The target is a bacterial DUF4031 domain-containing protein.

Target sequence: MPVYVDKPIYEFKGMIMCHMIADTLEELHEMADKIGMKREWFQKNASFPHYDIPKMRREKAVKLGAIEVNRRELVYKMREIREKGNA

Starting minibinder sequence: SDDDLYDVLLYFAMTLSDARGGGISRRSFRQIYEEFRDAASGNAEGRRVARRVRRVLDNPDPTPREYRAAIRAFYRFIMSEIAELRRRRRQ

Predicted complex (target, then binder):
Amino acid sequence: MPVYVDKPIYEFKGMIMCHMIADTLEELHEMADKIGMKREWFQKNASFPHYDIPKMRREKAVKLGAIEVNRRELVYKMREIREKGNA
Amino acid sequence: SDDDLYDVLLYFAMTLSDARGGGISRRSFRQIYEEFRDAASGNAEGRRVARRVRRVLDNPDPTPREYRAAIRAFYRFIMSEIAELRRRRRQ
Repeated sequence: MPVYVDKPIYEFKGMIMCHMIADTLEELHEMADKIGMKREWFQKNASFPHYDIPKMRREKAVKLGAIEVNRRELVYKMREIREKGNA
Repeated sequence: SDDDLYDVLLYFAMTLSDARGGGISRRSFRQIYEEFRDAASGNAEGRRVARRVRRVLDNPDPTPREYRAAIRAFYRFIMSEIAELRRRRRQ
């Protein structure tokens, strides 16, 4: 089941960042483990559960099957996931 | 629609939540502000927040405290709009 990454559009502390979300938290955490993100970096209490990942980790996620989306597609996916009760 | 606005607000809240400490570049913060300004409805609180944010973004050398305060004010405004839309959805 898919993991999504948006475009790396914002610079934070010298790194170009993007958001990573998934259809389920299990899939999200599995991809996070595979790309070297620590569980403590999970944004569980944000407006939508996600990881913020730098560009180099994003590239690894895409090689592992993450789907690249633009902002409108990400927003649409956020709605779908929320309506299914997974977020 | 309100549902479309709600999900857009959730998106910007994700980006700004980590930025409240001031680690986001001014260029990125300006880009986020401009994208949101065009998407959001205005009200008196929104106009005050927008003026505060614009003043800091137009200042070539803001203090770190001023910069962080602008980001936090913008984040609080977005969260208040989310809260209002959540109230409408429940009712």

All structures and outcomes described here were predicted computationally and have not been tested by experiment.

## Design 1: Asp4Ala + Leu10Phe + Tyr11Ala

In the Asp4Ala + Leu10Phe + Tyr11Ala variant, predicted binding was far weaker than in the starting design, which remained the incumbent. All three positions lay in the binder's first helix. Asp4 had formed a salt bridge with target Arg79, Leu10 had rested against target Ser47 with a backbone hydrogen bond, and Tyr11 had nestled among target His19, Arg71, Leu74 and Val75. The variant could not be placed reliably on the target, and the loss could not be assigned to any one mutation.

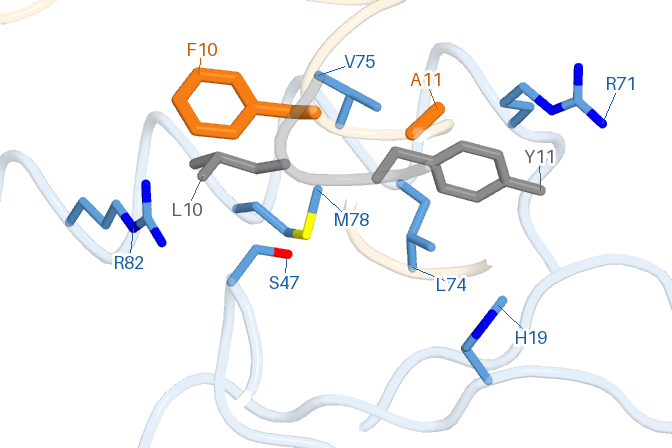
Tyr11Ala and Leu10Phe, with old side chains in gray, new ones in orange, and target residues including His19, Ser47, Arg71, Leu74 and Val75 in blue. In every panel, a dashed line is a polar contact in that particular model; some don't hold up in repeat predictions, and the text doesn't count them.

## Design 2: Tyr11Asn

For Tyr11Asn, the predicted effect on binding was strongly unfavorable. No dependable binding mode remained. A short, polar amide probably could not replace the broad ring that had covered target His19, Arg71, Leu74 and Val75.

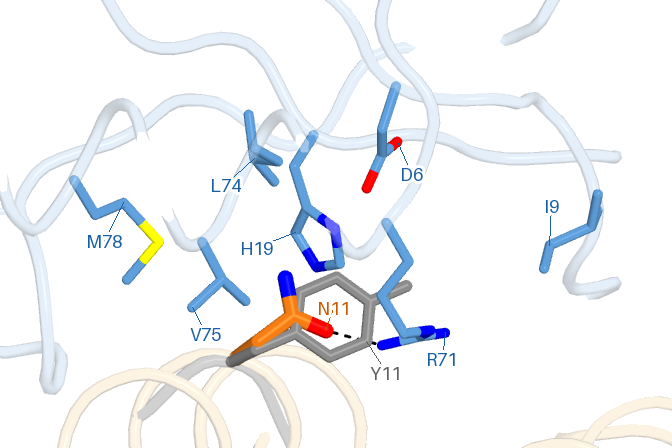
Tyr11Asn with target His19, Arg71, Leu74 and Val75.

## Design 3: Ser28Arg

Between the incumbent and the Ser28Arg variant, the better predicted binder was the incumbent, by far. Ser28, in the binder's second helix, had sat against target Tyr10 and hydrogen-bonded to the backbone of target Glu11. With arginine, the arrangement of the complex became uncertain, plausibly because such a close approach suited a small hydroxyl and left no room for a long, charged side chain.

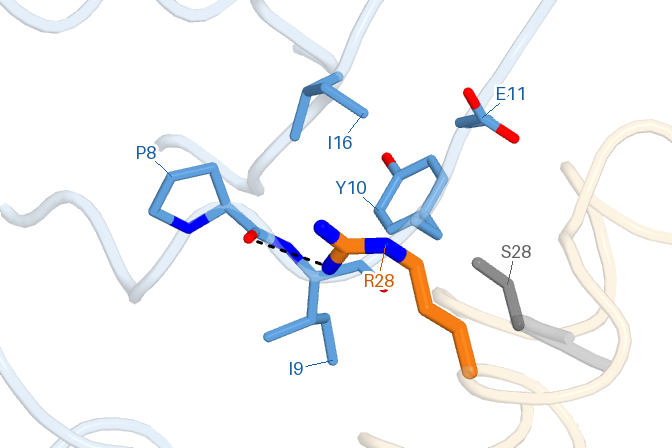
Ser28Arg with target Ile9, Tyr10 and Glu11.

## Design 4: Asp18Ala

The Asp18Ala variant showed improved predicted binding and became the incumbent. Asp18, in the binder's first helix, had leaned on target Phe12 but also held its negative charge near target Asp52. Alanine only grazed those two residues, so relief of charge repulsion probably outweighed the lost packing.

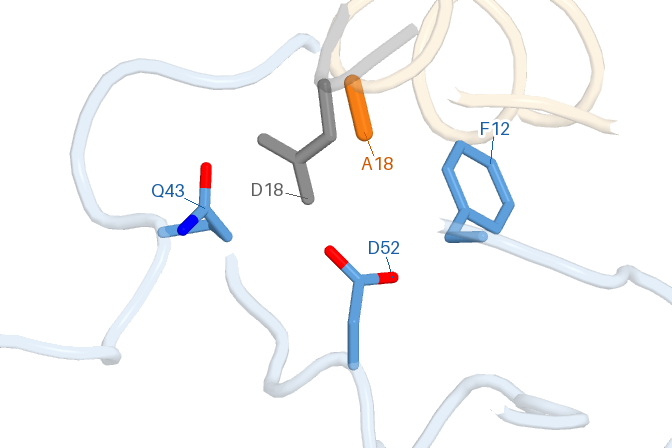
Asp18Ala with target Phe12, Gln43 and Asp52.

## Design 5: Tyr11Leu

With Tyr11Leu, predicted affinity was lowered relative to the incumbent. The binder's tyrosine had spanned target His19, Arg71, Leu74, Val75 and Met78, whereas leucine reached only Arg71. A new contact between binder Leu10 and target Met78 did not make up the difference. Hydrophobicity alone seemed insufficient without the ring's reach and flat shape.

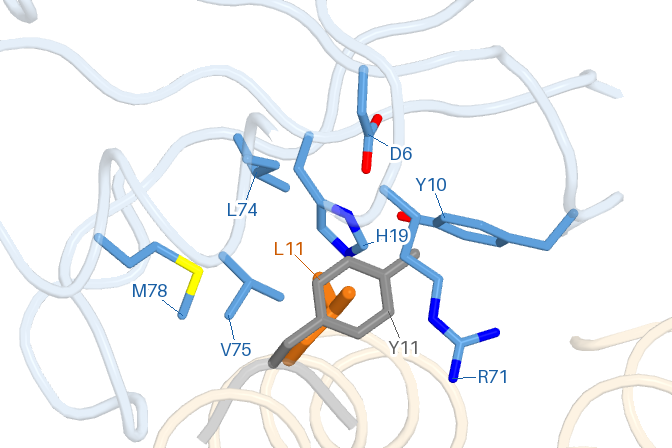
Tyr11Leu with target His19, Arg71, Leu74, Val75 and Met78.

## Design 6: Ala18Gln

Carrying Ala18Gln, the binder was predicted to bind about as well as the incumbent, and alanine stayed. Glutamine hydrogen-bonded to target Tyr10 and lay against target Phe12 and Asp52, yet these added contacts brought no clear benefit. The similar results for two different neutral residues suggested that removing the negative charge had been what mattered here.

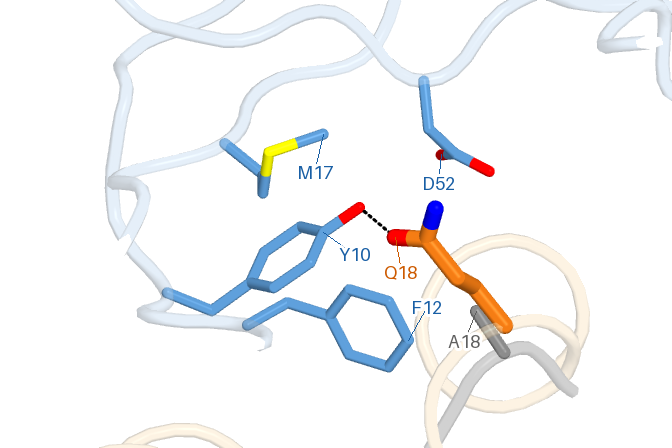
Ala18Gln with target Tyr10, Phe12 and Asp52.

## Design 7: Thr15His

In the Thr15His variant, modelled binding was weaker than in the incumbent. Thr15, in the binder's first helix, had touched target Tyr10 and hydrogen-bonded to target His19. Histidine contacted both but lost the hydrogen bond, suggesting that extra bulk was a poor substitute for a well-placed hydroxyl.

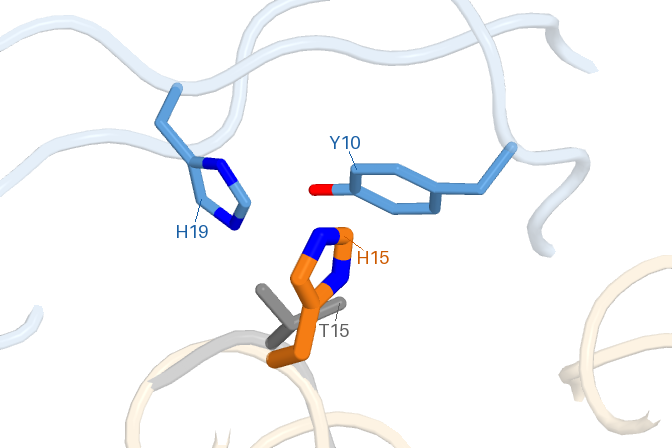
Thr15His with target Tyr10 and His19.

## Design 8: Leu10Trp + Tyr11Ile + Ala19Tyr

For Leu10Trp + Tyr11Ile + Ala19Tyr, the computed verdict on binding was strongly unfavorable. In the incumbent, Leu10 had met target Ser47, Tyr11 had covered the patch around target Leu74, and Ala19 had just brushed target Phe12. The variant had no reliable placement. Losing the tyrosine was a plausible cause, but crowding by either new aromatic residue could also have contributed.

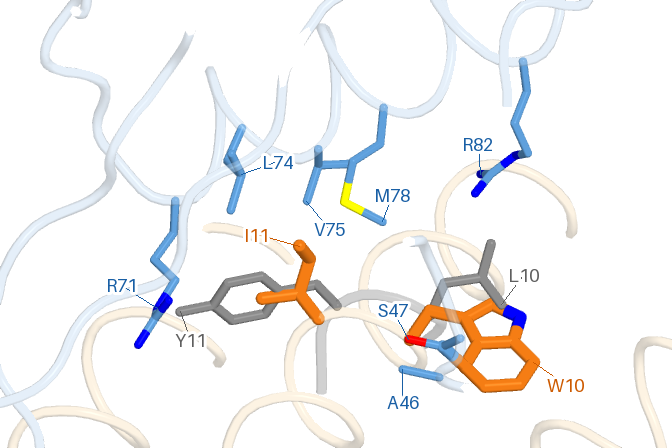
Tyr11Ile and Leu10Trp with target Ser47, Arg71, Leu74, Val75 and Met78.

## Design 9: Asp7His + Leu10Arg + Arg89Val

Of the incumbent and the Asp7His + Leu10Arg + Arg89Val variant, the incumbent was predicted to bind far better. Binder Asp7 had contacted target Arg79 and formed a salt bridge with target Arg82, while binder Leu10 had adjoined target Ser47. Arg89, in the binder's fourth helix, had placed a like charge near target Arg82.

No trustworthy complex emerged. Making the first helix more positive beside the target's arginines may have outweighed any relief from removing binder Arg89, although the three effects were not separated.

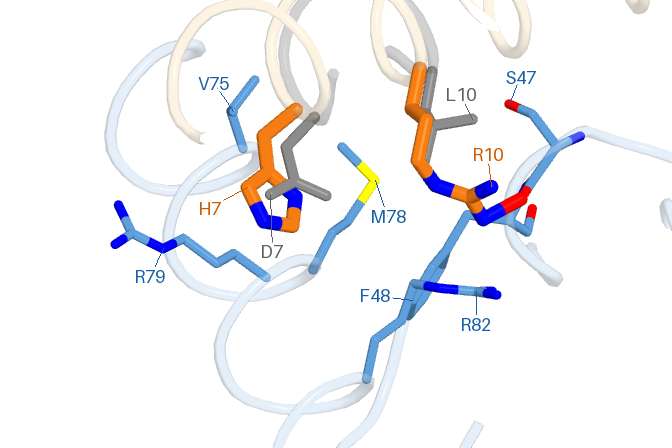
Asp7His and Leu10Arg with target Ser47, Arg79 and Arg82.

## Design 10: Thr15Leu

The Thr15Leu variant showed reduced predicted binding. Like histidine, leucine touched target Tyr10 and His19 without keeping the hydrogen bond. Binder Ile24 gained contact with target Tyr10, but binder Tyr11 lost contact with target His19, and binder loop residues Gly23 and Ser25 lost their backbone hydrogen bonds to target Lys13 and Glu11. The larger side chain may have shifted how the binder sat.

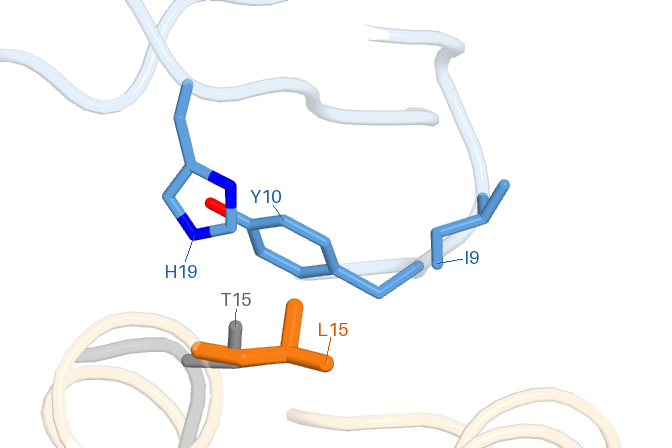
Thr15Leu with target Ile9, Tyr10 and His19.

## Design 11: Tyr11Gln

With Tyr11Gln, expected affinity fell far below the incumbent's. The binder's position on the target became uncertain. Although longer than asparagine, glutamine apparently also failed to replace the ring's packing against target His19, Arg71, Leu74, Val75 and Met78.

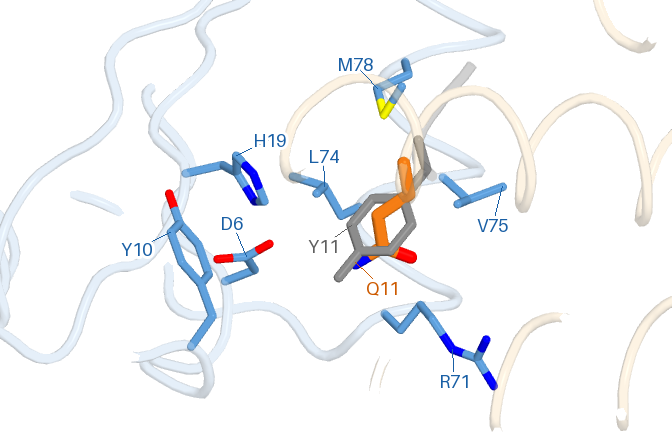
Tyr11Gln with target His19, Arg71, Leu74, Val75 and Met78.

## Design 12: Met14Pro

Carrying Met14Pro, the binder was predicted to bind far worse than the incumbent. Binder Met14 had reached among target His19, Phe48, His50 and Met78 and made a backbone hydrogen bond to target Ser47. The variant gave no convincing bound structure. Proline probably both emptied this pocket and distorted the first helix, since it lacks a backbone amide hydrogen.

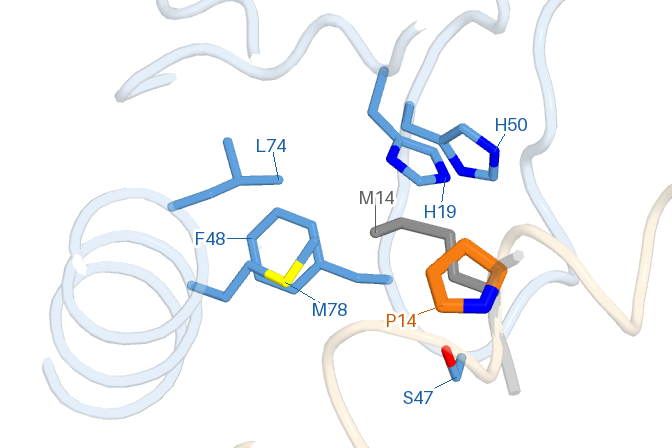
Met14Pro with target His19, Ser47, Phe48, His50 and Met78.

## Design 13: Ala13Gly

In the Ala13Gly variant, predicted binding was far stronger than in the incumbent, which it replaced. This first-helix position made little contact either way: alanine skimmed target Ser47, and glycine skimmed target Ala46 and Ser47.

The larger changes lay elsewhere. Binder Tyr11 gained a hydrogen bond to target Asp6, binder Met14 gained a backbone hydrogen bond to target His50, and binder Tyr6 moved from target Arg82 to Arg79. Salt bridges from binder Asp4 to target Arg79 and from binder Asp7 to target Arg82 were lost. Glycine usually destabilizes a helix, but removing the methyl group may have let this one settle better against the target's loop.

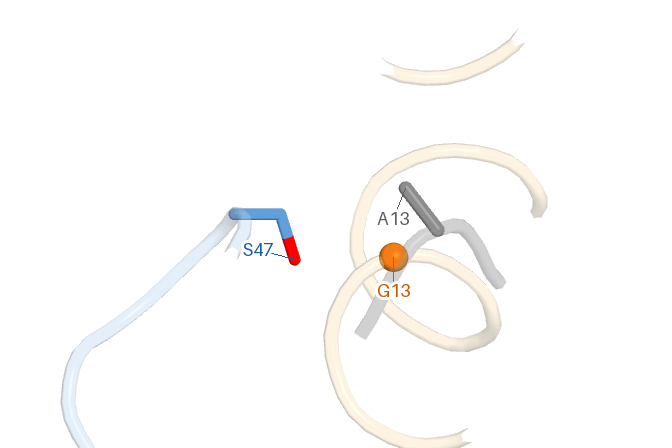
Ala13Gly with target Ser47.

## Design 14: Tyr11Asp

For Tyr11Asp, the predicted effect on binding was unfavorable. Aspartate formed a salt bridge with target Arg71, but gave up packing against target His19, Leu74 and Val75 and put a like charge beside target Asp6, the tyrosine's hydrogen-bond partner. Binder Phe12 also lost contact with target Arg71, while binder Gly13 gained a backbone hydrogen bond with target Ser47. The new polar contacts apparently could not repay the loss of the ring.

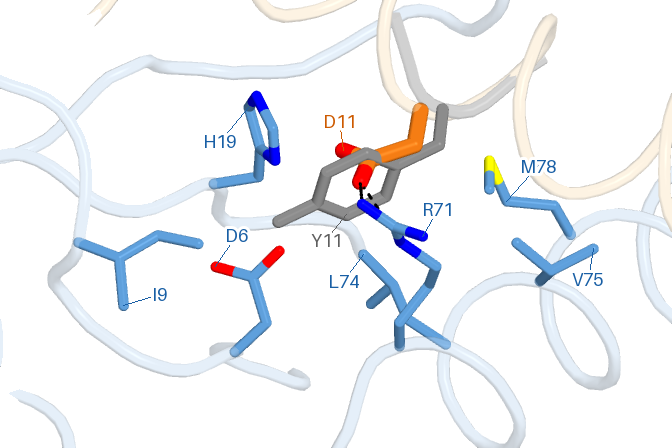
Tyr11Asp with target Asp6, His19, Arg71, Leu74 and Val75.

## Design 15: Asp3Glu + Ile24Leu + Arg86Glu

Between the incumbent and the Asp3Glu + Ile24Leu + Arg86Glu variant, the better predicted binder was the variant, and all three mutations were carried forward. In the binder's first helix, Asp3 had scarcely reached target Arg79, whereas the longer Glu3 lay against it and formed a salt bridge. In the fourth helix, Arg86 had pressed a positive charge against target Arg82, and Glu86 formed a salt bridge there instead. Binder loop residue 24 remained at the fringe of target Glu11 and Phe12. Better charge pairing was a plausible explanation, though no mutation was tested alone.

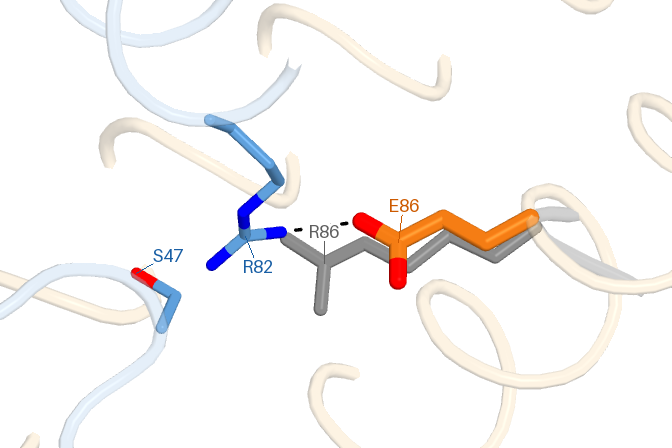
Arg86Glu with target Ser47 and Arg82.

## Design 16: Tyr75Leu

The Tyr75Leu variant showed essentially unchanged predicted binding and was not kept. Tyr75, in the binder's fourth helix, had hydrogen-bonded to the backbone of target Asn45, while leucine made no consistent target contact. That bond therefore seemed to contribute little.

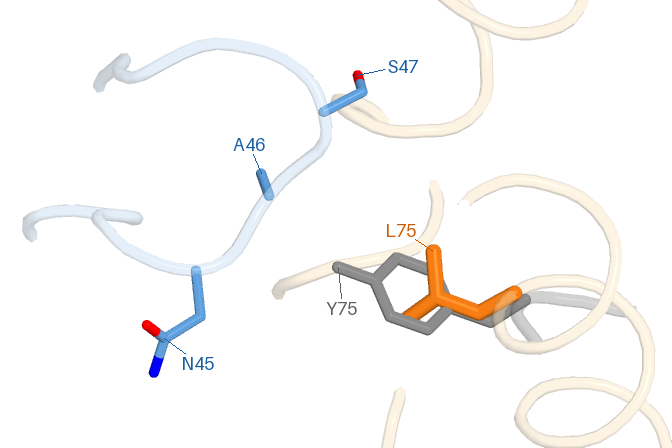
Tyr75Leu with target Asn45, Ala46 and Ser47.

## Design 17: Glu86Asp

With Glu86Asp, predicted affinity was neither clearly raised nor lowered, and the incumbent stood. Both acids formed a salt bridge with target Arg82, whose flexible side chain could presumably accommodate either length.

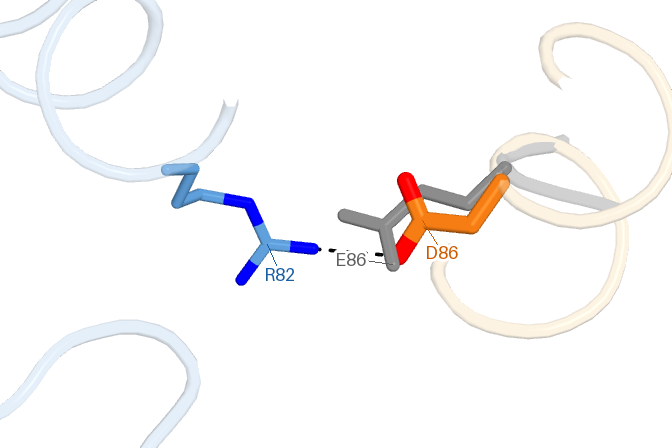
Glu86Asp with target Arg82.

## The overall ranking and its lessons

Design 15 was the overall best and was predicted to bind far better than the start. It carried Asp3Glu + Ala13Gly + Asp18Ala + Ile24Leu + Arg86Glu.

Final sequence: SDEDLYDVLLYFGMTLSAARGGGLSRRSFRQIYEEFRDAASGNAEGRRVARRVRRVLDNPDPTPREYRAAIRAFYRFIMSEIAELERRRRQ

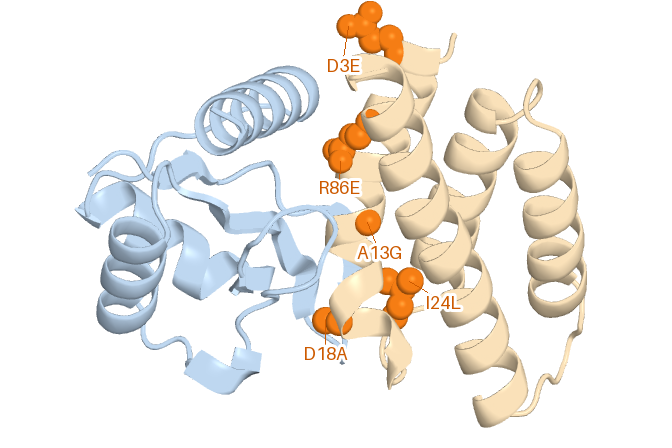
The whole final complex, with the target in pale blue, the binder in pale orange and the side chains that differ from the start as orange spheres.

The predictions favored an interface centered on the binder's first helix. Position 11 called for tyrosine, with its ring against target His19, Arg71, Leu74 and Val75 and a hydrogen bond to target Asp6. Every replacement fared worse, though no other aromatic was tried. Binder Thr15, hydrogen-bonded to target His19, was preferred to bulkier histidine or leucine. Binder Met14 filled the pocket by target Phe48, His50 and Met78, but was compared only with proline. Glycine was strongly favored over alanine at binder position 13, as was, to a lesser degree, a neutral residue over aspartate at position 18.

Around this core, the best models kept binder Gly23 and Ser25 paired with the target's backbone and a small serine at binder position 28. They also placed acids at binder positions 3, 7 and 86, facing target Arg79 and Arg82, although the support for these came from combined mutations. Either acid served at binder position 86, and binder Tyr75 was replaceable by leucine. The predictions argued against losing the ring at binder position 11, putting proline at 14, adding bulk at 15 or 28, and placing negative charge near target Asp52 or, more tentatively, positive charge near target Arg79 and Arg82.